A computed minibinder for the ATP synthase epsilon chain, one replacement at a time

The target was the ATP synthase epsilon chain from Candidatus Uhrbacteria.

Target sequence: MPLHFKLVTPERILFEEDASSVTLPTSEGEITILPKHVPLVAALKPGVAELTRADGATEDIAVSGGFIQVMEGDRVTVLADTAERGEELTMETIEKAKKHAEELMRQKKFAGDASFAEAAAALERELARYKTVVRHRARKGLPVLDRANLPKSKNEV

Starting binder, a 67-residue minibinder: MSRRERRERRREEREEARLLKDIFGSIIRILKIMLKVAERRGGSEEQIEELKDFIEFYERARRAVRP

Folding the sequences together gives this model.
């Protein structure tokens, strides 16, 4: 039977996957959670959560700290600190900025100005560069952003 | 892990941090150009404020980059 793993903030679920095991960095060392693990709560250290899927594939997830909650029914929840998962929010914000540029370039008062079309193309290029860096650091278990300094999105409550 | 491997890892991390700061710097510059055009062409208060919010977001994100 698989574990049901969630990485959450108070505002939303950032990541949700089934796993055959999860290895988590705690203040007292790494722990590995298997199905039927007894309930526990532990402090999460910044580092890498390693998920092993049913097919044996592993997935590395950068974590920024918080708490681990193992519940009955093979449920594991990582409650991230008050900081949001910065990498995903940053990618979403680039996409929003790109869409904003595309909307502006189509408005009559901005017609004939290439600046917004050029901005949308440039933002798309920066998104691709950012995704590459994020994937590479995630494979090494390295955070991209210091969560203590990360701004909150205005659209999240 | 060998001493050589630790030095190589740290170098890669510094290079990636530099790349991230460059990416965010580029995004900020793009957004500032958009803001200038919107202000010049009479963009709505909402459009201008959204651009300023994007700029502030990426200025903070750039400061948050880990070496």
């Amino acid at each position: 039977m698989p574990l049901h793993f969630k990485l959450v903030t108070p505002e939303r679920i950032l990541f949700e996957e089934d796993a055959s095991s999860v290895t988590l960095p705690t203040s007292e060392g790494e722990i590995t959670i298997l199905p039927k693990h007894v309930p526990l709560v532990a402090a999460l250290k910044p580092g890498v959560a390693e998920l092993t899927r049913a097919d044996g594939a592993t997935e590395d997830i950068a974590v920024s700290g918080g708490f681990i909650q193992v519940m009955e029914g093979d449920r594991v929840t990582v409650l991230a600190d008050t900081a949001e998962r910065g990498e995903e929010l940053t990618m979403e914000t680039i996409e929003k900025a790109k869409k904003h540029a595309e909307e502006l370039m189509r408005q009559k008062k901005f017609a004939g100005d290439a600046s917004f079309a050029e901005a949308a193309a440039a933002l798309e290029r920066e998104l691709a560069r950012y995704k590459t860096v994020v994937r590479h650091r995630a494979r090494k278990g390295l955070p991209v952003l210091d969560r203590a300094n990360l701004p909150k999105s205005k659209n999240e409550v | 892990m060998s001493r050589r491997e630790r030095r190589e890892r740290r170098r890669e991390e510094r290079e990636e941090a530099r790349l991230l700061k460059d990416i965010f710097g580029s995004i900020i510059r793009i957004l500032k150009i958009m803001l200038k055009v919107a202000e010049r062409r009479g963009g709505s208060e909402e459009q201008i404020e959204e651009l300023k919010d994007f700029i502030e977001f990426y200025e903070r994100a750039r400061r948050a980059v880990r070496p």

The structures and outcomes described here are all a prediction model's view of the interface; none was measured in a laboratory.

The first candidate carried F24H. Phe24 sat in the binder's first helix, its ring against the target's Thr90, Tyr130 and Leu145. The replacement was predicted to be severely damaging. The model no longer settled on a reliable placement for the binder, so no new contacts can be read. Histidine is smaller and more polar than phenylalanine, and probably filled this largely greasy site poorly. The starting design remained the working design.

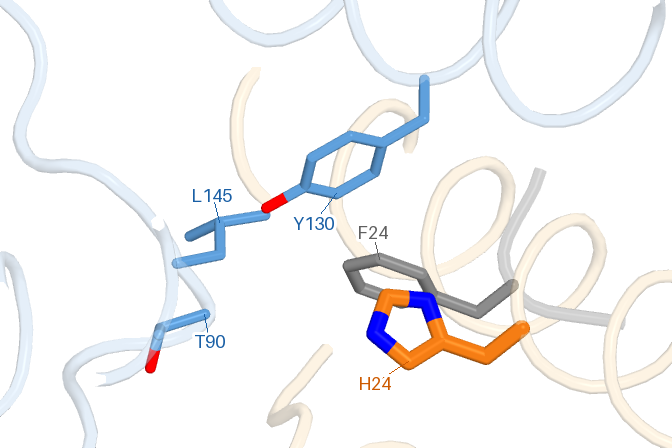
Close-up of F24H with the old side chain in gray, the new one in orange and the target's Thr90, Tyr130 and Leu145 in blue. Only one of the repeated predictions is pictured each time, with dashes for its possible hydrogen bonds; the text counts only contacts that most of the models share.

Next came A61V, in the second helix, where Ala61 made only marginal contact with the target's Leu145 and Pro151. This replacement was predicted to be tolerated, with binding essentially unchanged. Val61 rested more firmly on Pro151, but elsewhere the binder's Glu16 lost its contact with His136 and its Asp53 lost a salt bridge to Lys154. The extra bulk may simply have gained too little to matter. A61V was not kept.

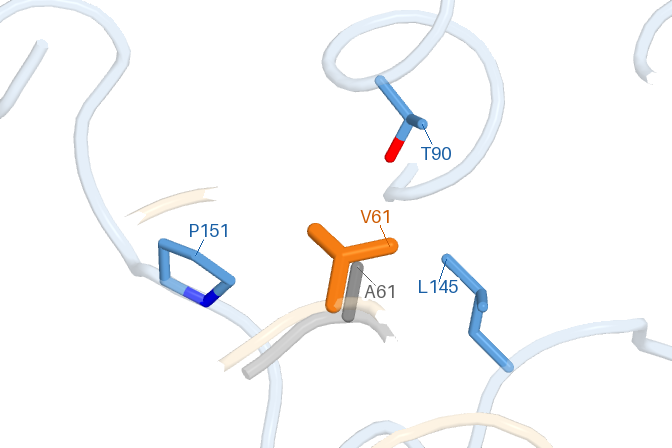
Close-up of A61V, with the target's Thr90, Leu145 and Pro151.

The third candidate was F57Y. Phe57, also in the second helix, lay against the target's Leu89, Thr90, Thr93 and Pro151. Predicted binding stayed about level. Tyr57 kept all of those neighbors and added a hydrogen bond to Thr90, while Glu16 again lost its contact with His136. The ring was preserved, which likely explains the tolerance; the added hydroxyl brought no visible benefit. The working design kept Phe57.

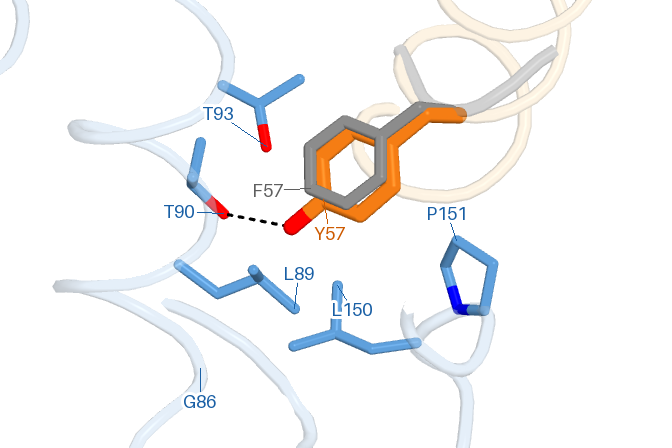
Close-up of F57Y, with the target's Gly86, Leu89, Thr90, Thr93, Leu150 and Pro151.

E12Q followed, near the start of the first helix, where Glu12 formed a salt bridge with the target's Lys140. The replacement was predicted to be tolerated, neither helping nor hurting noticeably. Gln12 held Lys140 through a hydrogen bond instead, while a few contacts made by the binder's Glu16, Ala64 and Arg66 disappeared. Glutamine has no charge but is still polar, so it could keep a link to the lysine. Glu12 stayed.

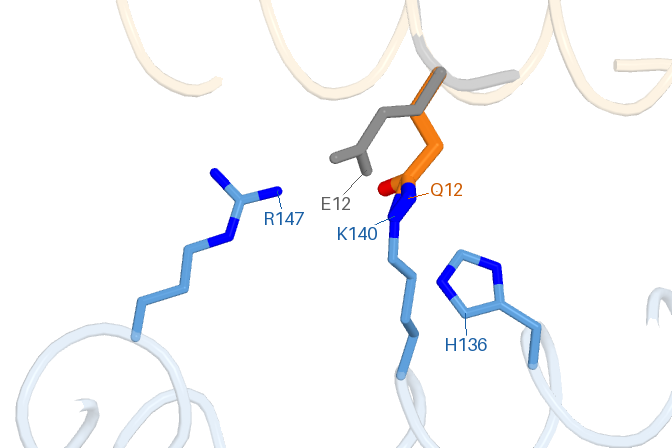
Close-up of E12Q, with the target's His136, Lys140 and Arg147.

Then Q47D was tried at the beginning of the second helix. Gln47 touched the target's Leu104 and hydrogen-bonded to Gln107. This replacement was predicted to improve binding, and it was carried forward into the working design. Asp47 retained both of those partners and also touched His100, though the binder's Tyr58 lost its contact with Thr90. A negative charge near a histidine, which can carry a positive one, may be favorable, but the contacts changed too little to explain the gain with confidence.

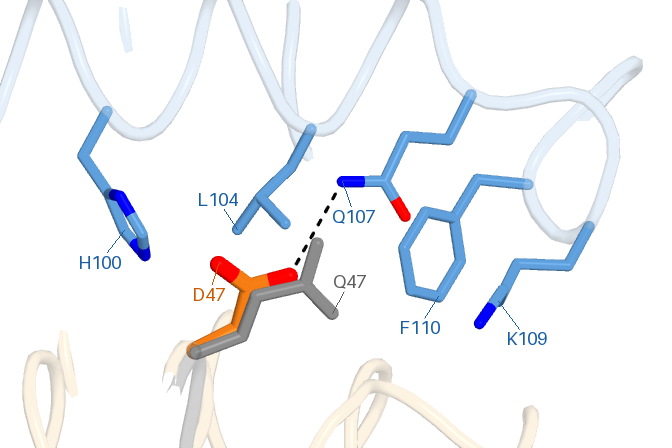
Close-up of Q47D, with the target's His100, Leu104, Gln107, Lys109 and Phe110.

With Asp47 in place, the next candidate was I30S. Ile30 was in the middle of the first helix, nestled against the target's Ala119, Ala122 and Leu123. The replacement was predicted to impair binding. Ser30 still met Ala119 and Leu123 but lost Ala122, and the binder's Arg41 lost its hydrogen bond to the backbone of Lys109. Ile33 and Val37 picked up contacts nearby without making up the difference. Serine is small and polar, so it probably left this greasy patch underfilled. Ile30 was retained.

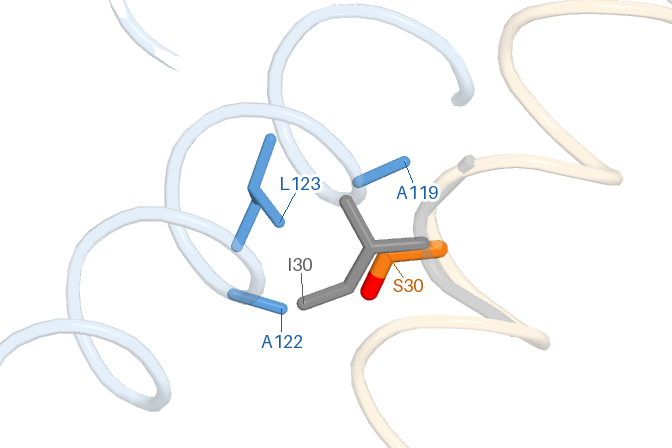
Close-up of I30S, with the target's Ala119, Ala122 and Leu123.

Position 12 came up again as E12M. In the working design, Glu12 now had only a loose contact with the target's Lys140. Predicted binding did not move appreciably. Met12 had no lasting contact with the target at all, while Tyr58 regained its contact with Thr90. So little rested on this side chain beforehand that losing it probably cost little. Glu12 stayed once more.

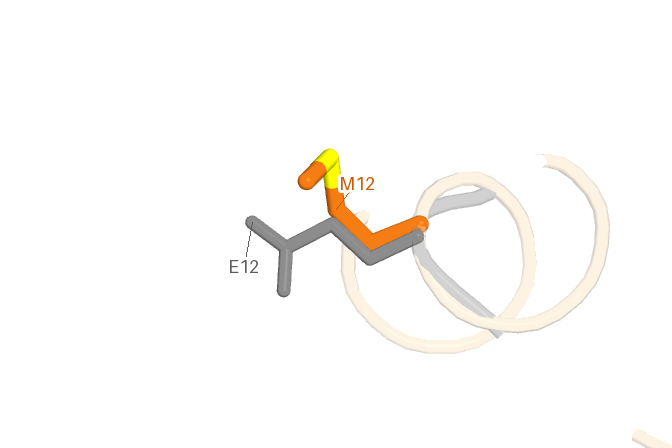
Close-up of E12M, with no target residue near enough to be drawn.

F54Y tested the second helix, where Phe54 lay across the target's Thr93, Lys96, Ala97 and His100. It was predicted to be tolerated, at roughly the same strength. Tyr54 kept all four neighbors; close by, Asp47 exchanged its hydrogen bond to Gln107 for one to His100, and Glu16 lost its hydrogen bond to His136. Tyrosine is close to phenylalanine in size and shape, which fits the small effect. The working design did not change.

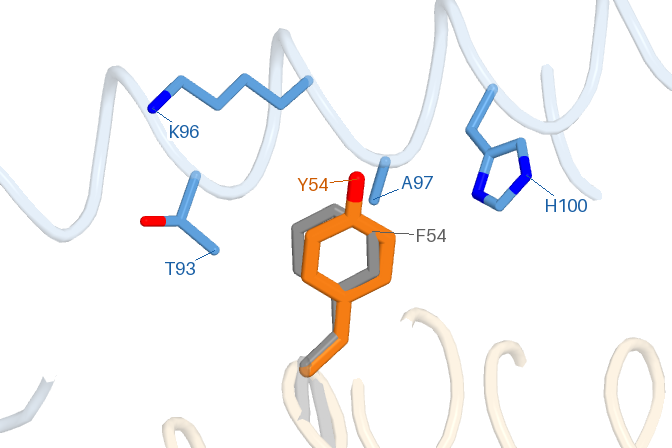
Close-up of F54Y, with the target's Thr93, Lys96, Ala97 and His100.

At the outer end of the first helix, R9H replaced an arginine that had only glancing contact with the target's Lys140 and Leu142. The model saw no meaningful difference in binding. His9 kept just a slight touch on Lys140. A residue at the fringe of the interface probably has little influence in either form. Arg9 was kept.

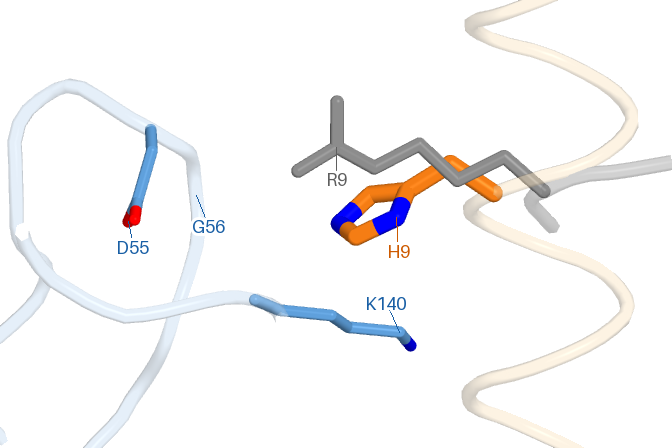
Close-up of R9H, with the target's Asp55, Gly56 and Lys140.

M34R was made further along the same helix, where Met34 fitted against the target's Ala101, Phe116 and Ala119. It was predicted to diminish binding drastically. The binder adopted a different pose, in which Arg34 touched Leu104 and Phe110 and hydrogen-bonded to Gln107. A long, charged side chain is poorly suited to a greasy pocket, and that mismatch may have pushed the binder out of position. Met34 remained.

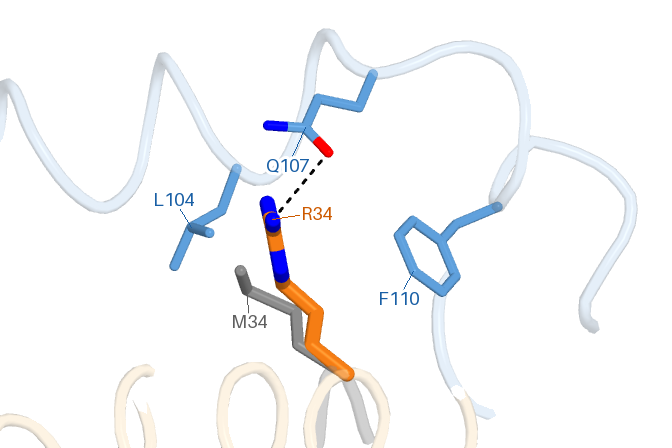
Close-up of M34R, with the target's Leu104, Gln107 and Phe110.

L51T came next, in the second helix, where Leu51 leaned on the target's His100. The replacement was predicted to be tolerated, with no clear shift. Thr51 hydrogen-bonded to His100, and the backbone of Asp47 formed another hydrogen bond to the same histidine. A polar contact seems to have stood in for a greasy one. Leu51 was kept.

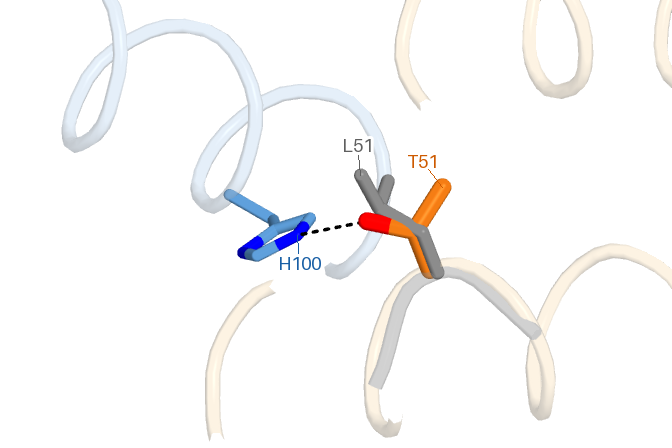
Close-up of L51T, with the target's His100.

F57E returned to a position already tried with tyrosine. In the working design, Phe57 covered the target's Leu89, Thr90 and Thr93. This replacement was predicted to be highly damaging. Glu57 kept only a faint touch on Thr93, and new contacts from Glu16 to Val133 and from Leu20 to Leu145 did not compensate. Tyrosine had preserved the aromatic ring, whereas glutamate put a charge in its place, and that is the likely reason for the loss. Phe57 stayed.

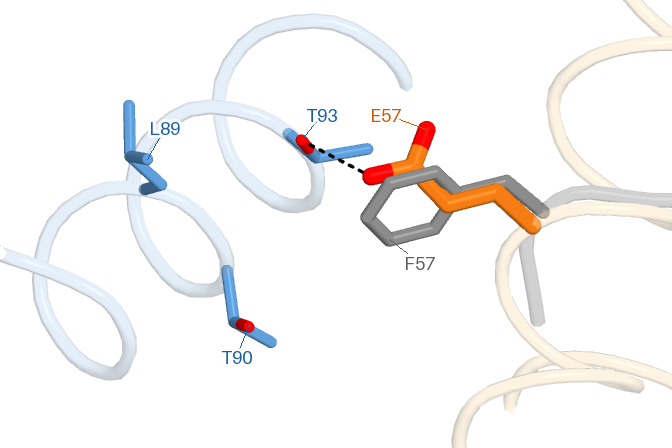
Close-up of F57E, with the target's Leu89, Thr90 and Thr93.

The following candidate was Y58F, at the neighboring position. The side chain of Tyr58 hydrogen-bonded to the backbone of the target's Thr90 and Ile94, and its ring rested on Thr93 and Ile94. The replacement was predicted to be advantageous and became part of the working design, alongside Q47D. Phe58 kept the contacts with Thr93 and Ile94 but gave up both hydrogen bonds. Burying a hydroxyl has a cost in lost contact with water, and phenylalanine may avoid it; the contact list alone would not have suggested a gain.

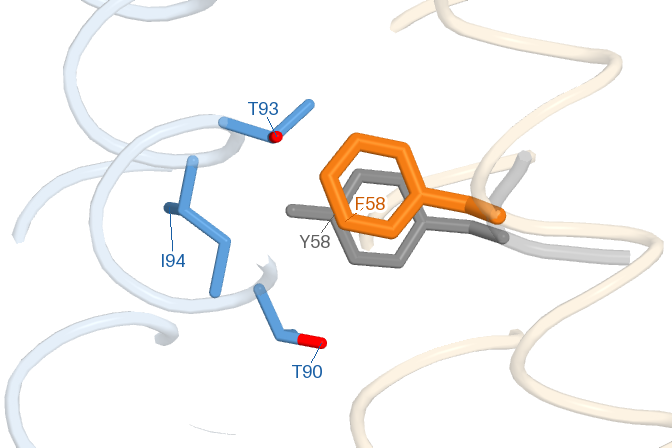
Close-up of Y58F, with the target's Thr90, Thr93 and Ile94.

D22N was then placed on the updated design. Asp22, in the first helix, formed a salt bridge with the target's Arg129. Predicted binding held steady. Asn22 still reached Arg129 through a hydrogen bond, while the binder's Glu50 lost its hydrogen bond to His100. As with E12Q, a neutral polar side chain appeared able to replace a charged one. Asp22 was retained.

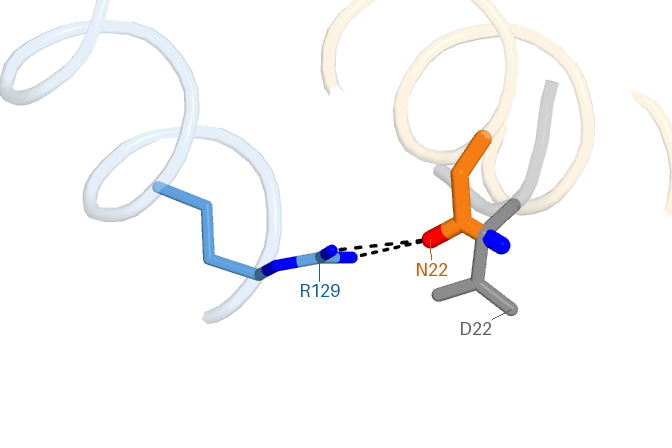
Close-up of D22N, with the target's Arg129.

S44K altered the loop between the helices, where Ser44 came only loosely near the target's Lys109. The replacement was predicted to be tolerated, with no real change. Lys44 was no closer to Lys109, although Glu12, Arg41 and the backbone of Asp47 each gained a contact elsewhere. Two positive charges would tend to repel each other, so there was little for this lysine to gain here. Ser44 stayed.

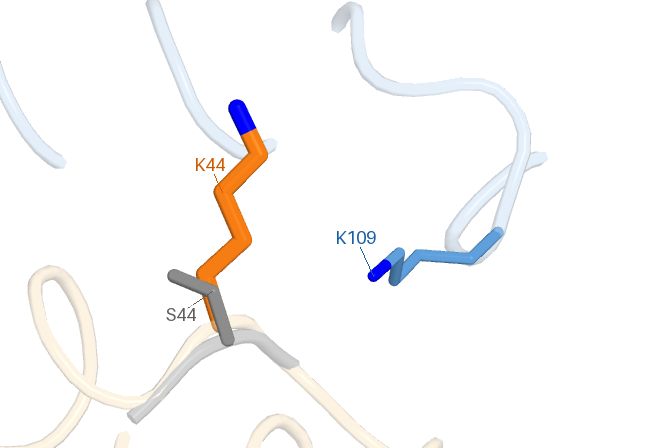
Close-up of S44K, with the target's Lys109.

S26R was made in the first helix, where Ser26 sat against the target's Glu126. Binding was predicted to be about the same. Arg26 stayed beside Glu126 but also brought its positive charge close to Arg129, and Glu50 lost its hydrogen bond to His100. Attraction to the glutamate and repulsion from the arginine may have roughly canceled. The design kept Ser26.

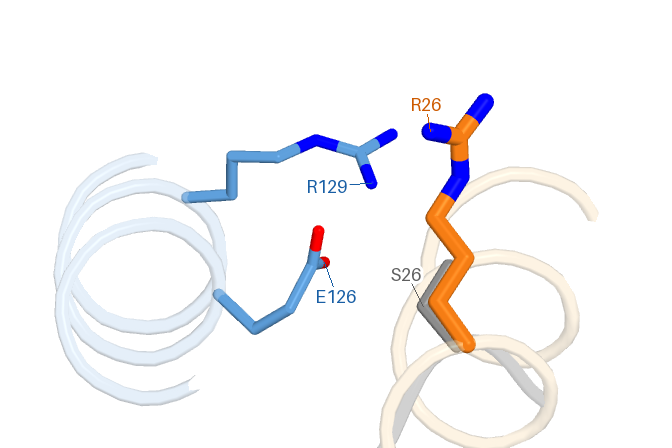
Close-up of S26R, with the target's Glu126 and Arg129.

F54E revisited another aromatic position, where Phe54 still covered the target's Thr93, Lys96, Ala97 and His100. The replacement was predicted to be tolerated, despite the change in character. Glu54 touched only Ala97 but hydrogen-bonded to His100. Around it, Asp47 traded its contact with His100 for a hydrogen bond, and Glu50 lost its own. The new polar link may have offset the lost ring contacts. Phe54 was kept.

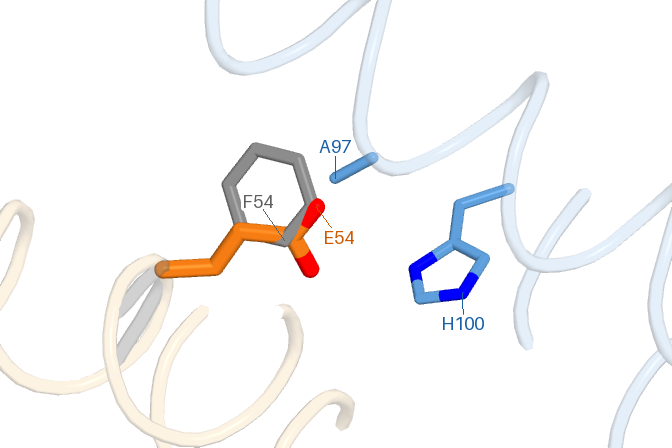
Close-up of F54E, with the target's Ala97 and His100.

The last candidate was R41Y, at the end of the first helix, where Arg41 rested on the target's Phe110 and formed a salt bridge with Asp113. It, too, was predicted to leave binding nearly unchanged. Tyr41 stayed against Phe110 and hydrogen-bonded to Asp113, with some reshuffling of Asp47 and Glu50 around His100. Tyrosine offers both a ring and a polar group, which probably let it serve both neighbors. Arg41 remained.

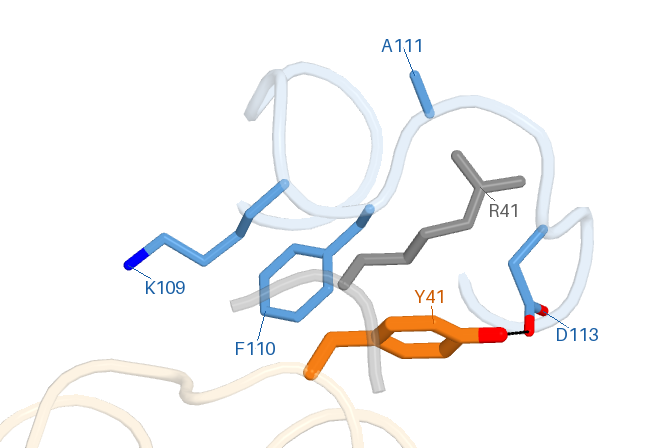
Close-up of R41Y, with the target's Lys109, Phe110, Ala111 and Asp113.

The best design overall was therefore the start plus Q47D+Y58F, and it was predicted to bind far better than the starting design.

Final sequence: MSRRERRERRREEREEARLLKDIFGSIIRILKIMLKVAERRGGSEEDIEELKDFIEFFERARRAVRP

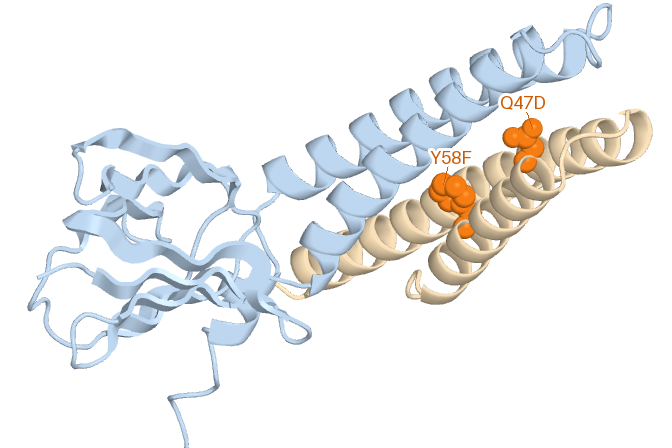
The whole final complex, with the target in pale blue, the binder in pale orange and the side chains that differ from the start as orange spheres.

What the predictions favor against this target is a greasy core with polar contacts around it. In the binder's first helix, Phe24 faces Thr90 and Tyr130, Ile30 faces Ala119, Ala122 and Leu123, and Met34 faces Ala101, Phe116 and Ala119. Each is best left hydrophobic: histidine at 24 and arginine at 34 were predicted to be very costly, and serine at 30 plainly harmful, though only one alternative was tried at each. In the second helix, position 57 needs an aromatic ring over Leu89, Thr90 and Thr93; phenylalanine and tyrosine both served, while glutamate did not. Position 58 favored phenylalanine over tyrosine, a reminder that extra hydrogen bonds do not guarantee a better prediction. Position 47 favored aspartate over glutamine beside His100, Leu104 and Gln107, for reasons that remain uncertain.

Other positions look more forgiving. Position 54 accepted phenylalanine, tyrosine and even glutamate, so an aromatic neighbor of His100 is not always essential. Positions 12, 22 and 41 accepted the neutral replacements tried in place of their charged residues, and the changes at 9, 26, 44, 51 and 61 made little difference. These sites offer room for adjustment, but no predicted gain came from them. The main thing to avoid is putting a charged or strongly polar side chain where the target presents its greasy surface.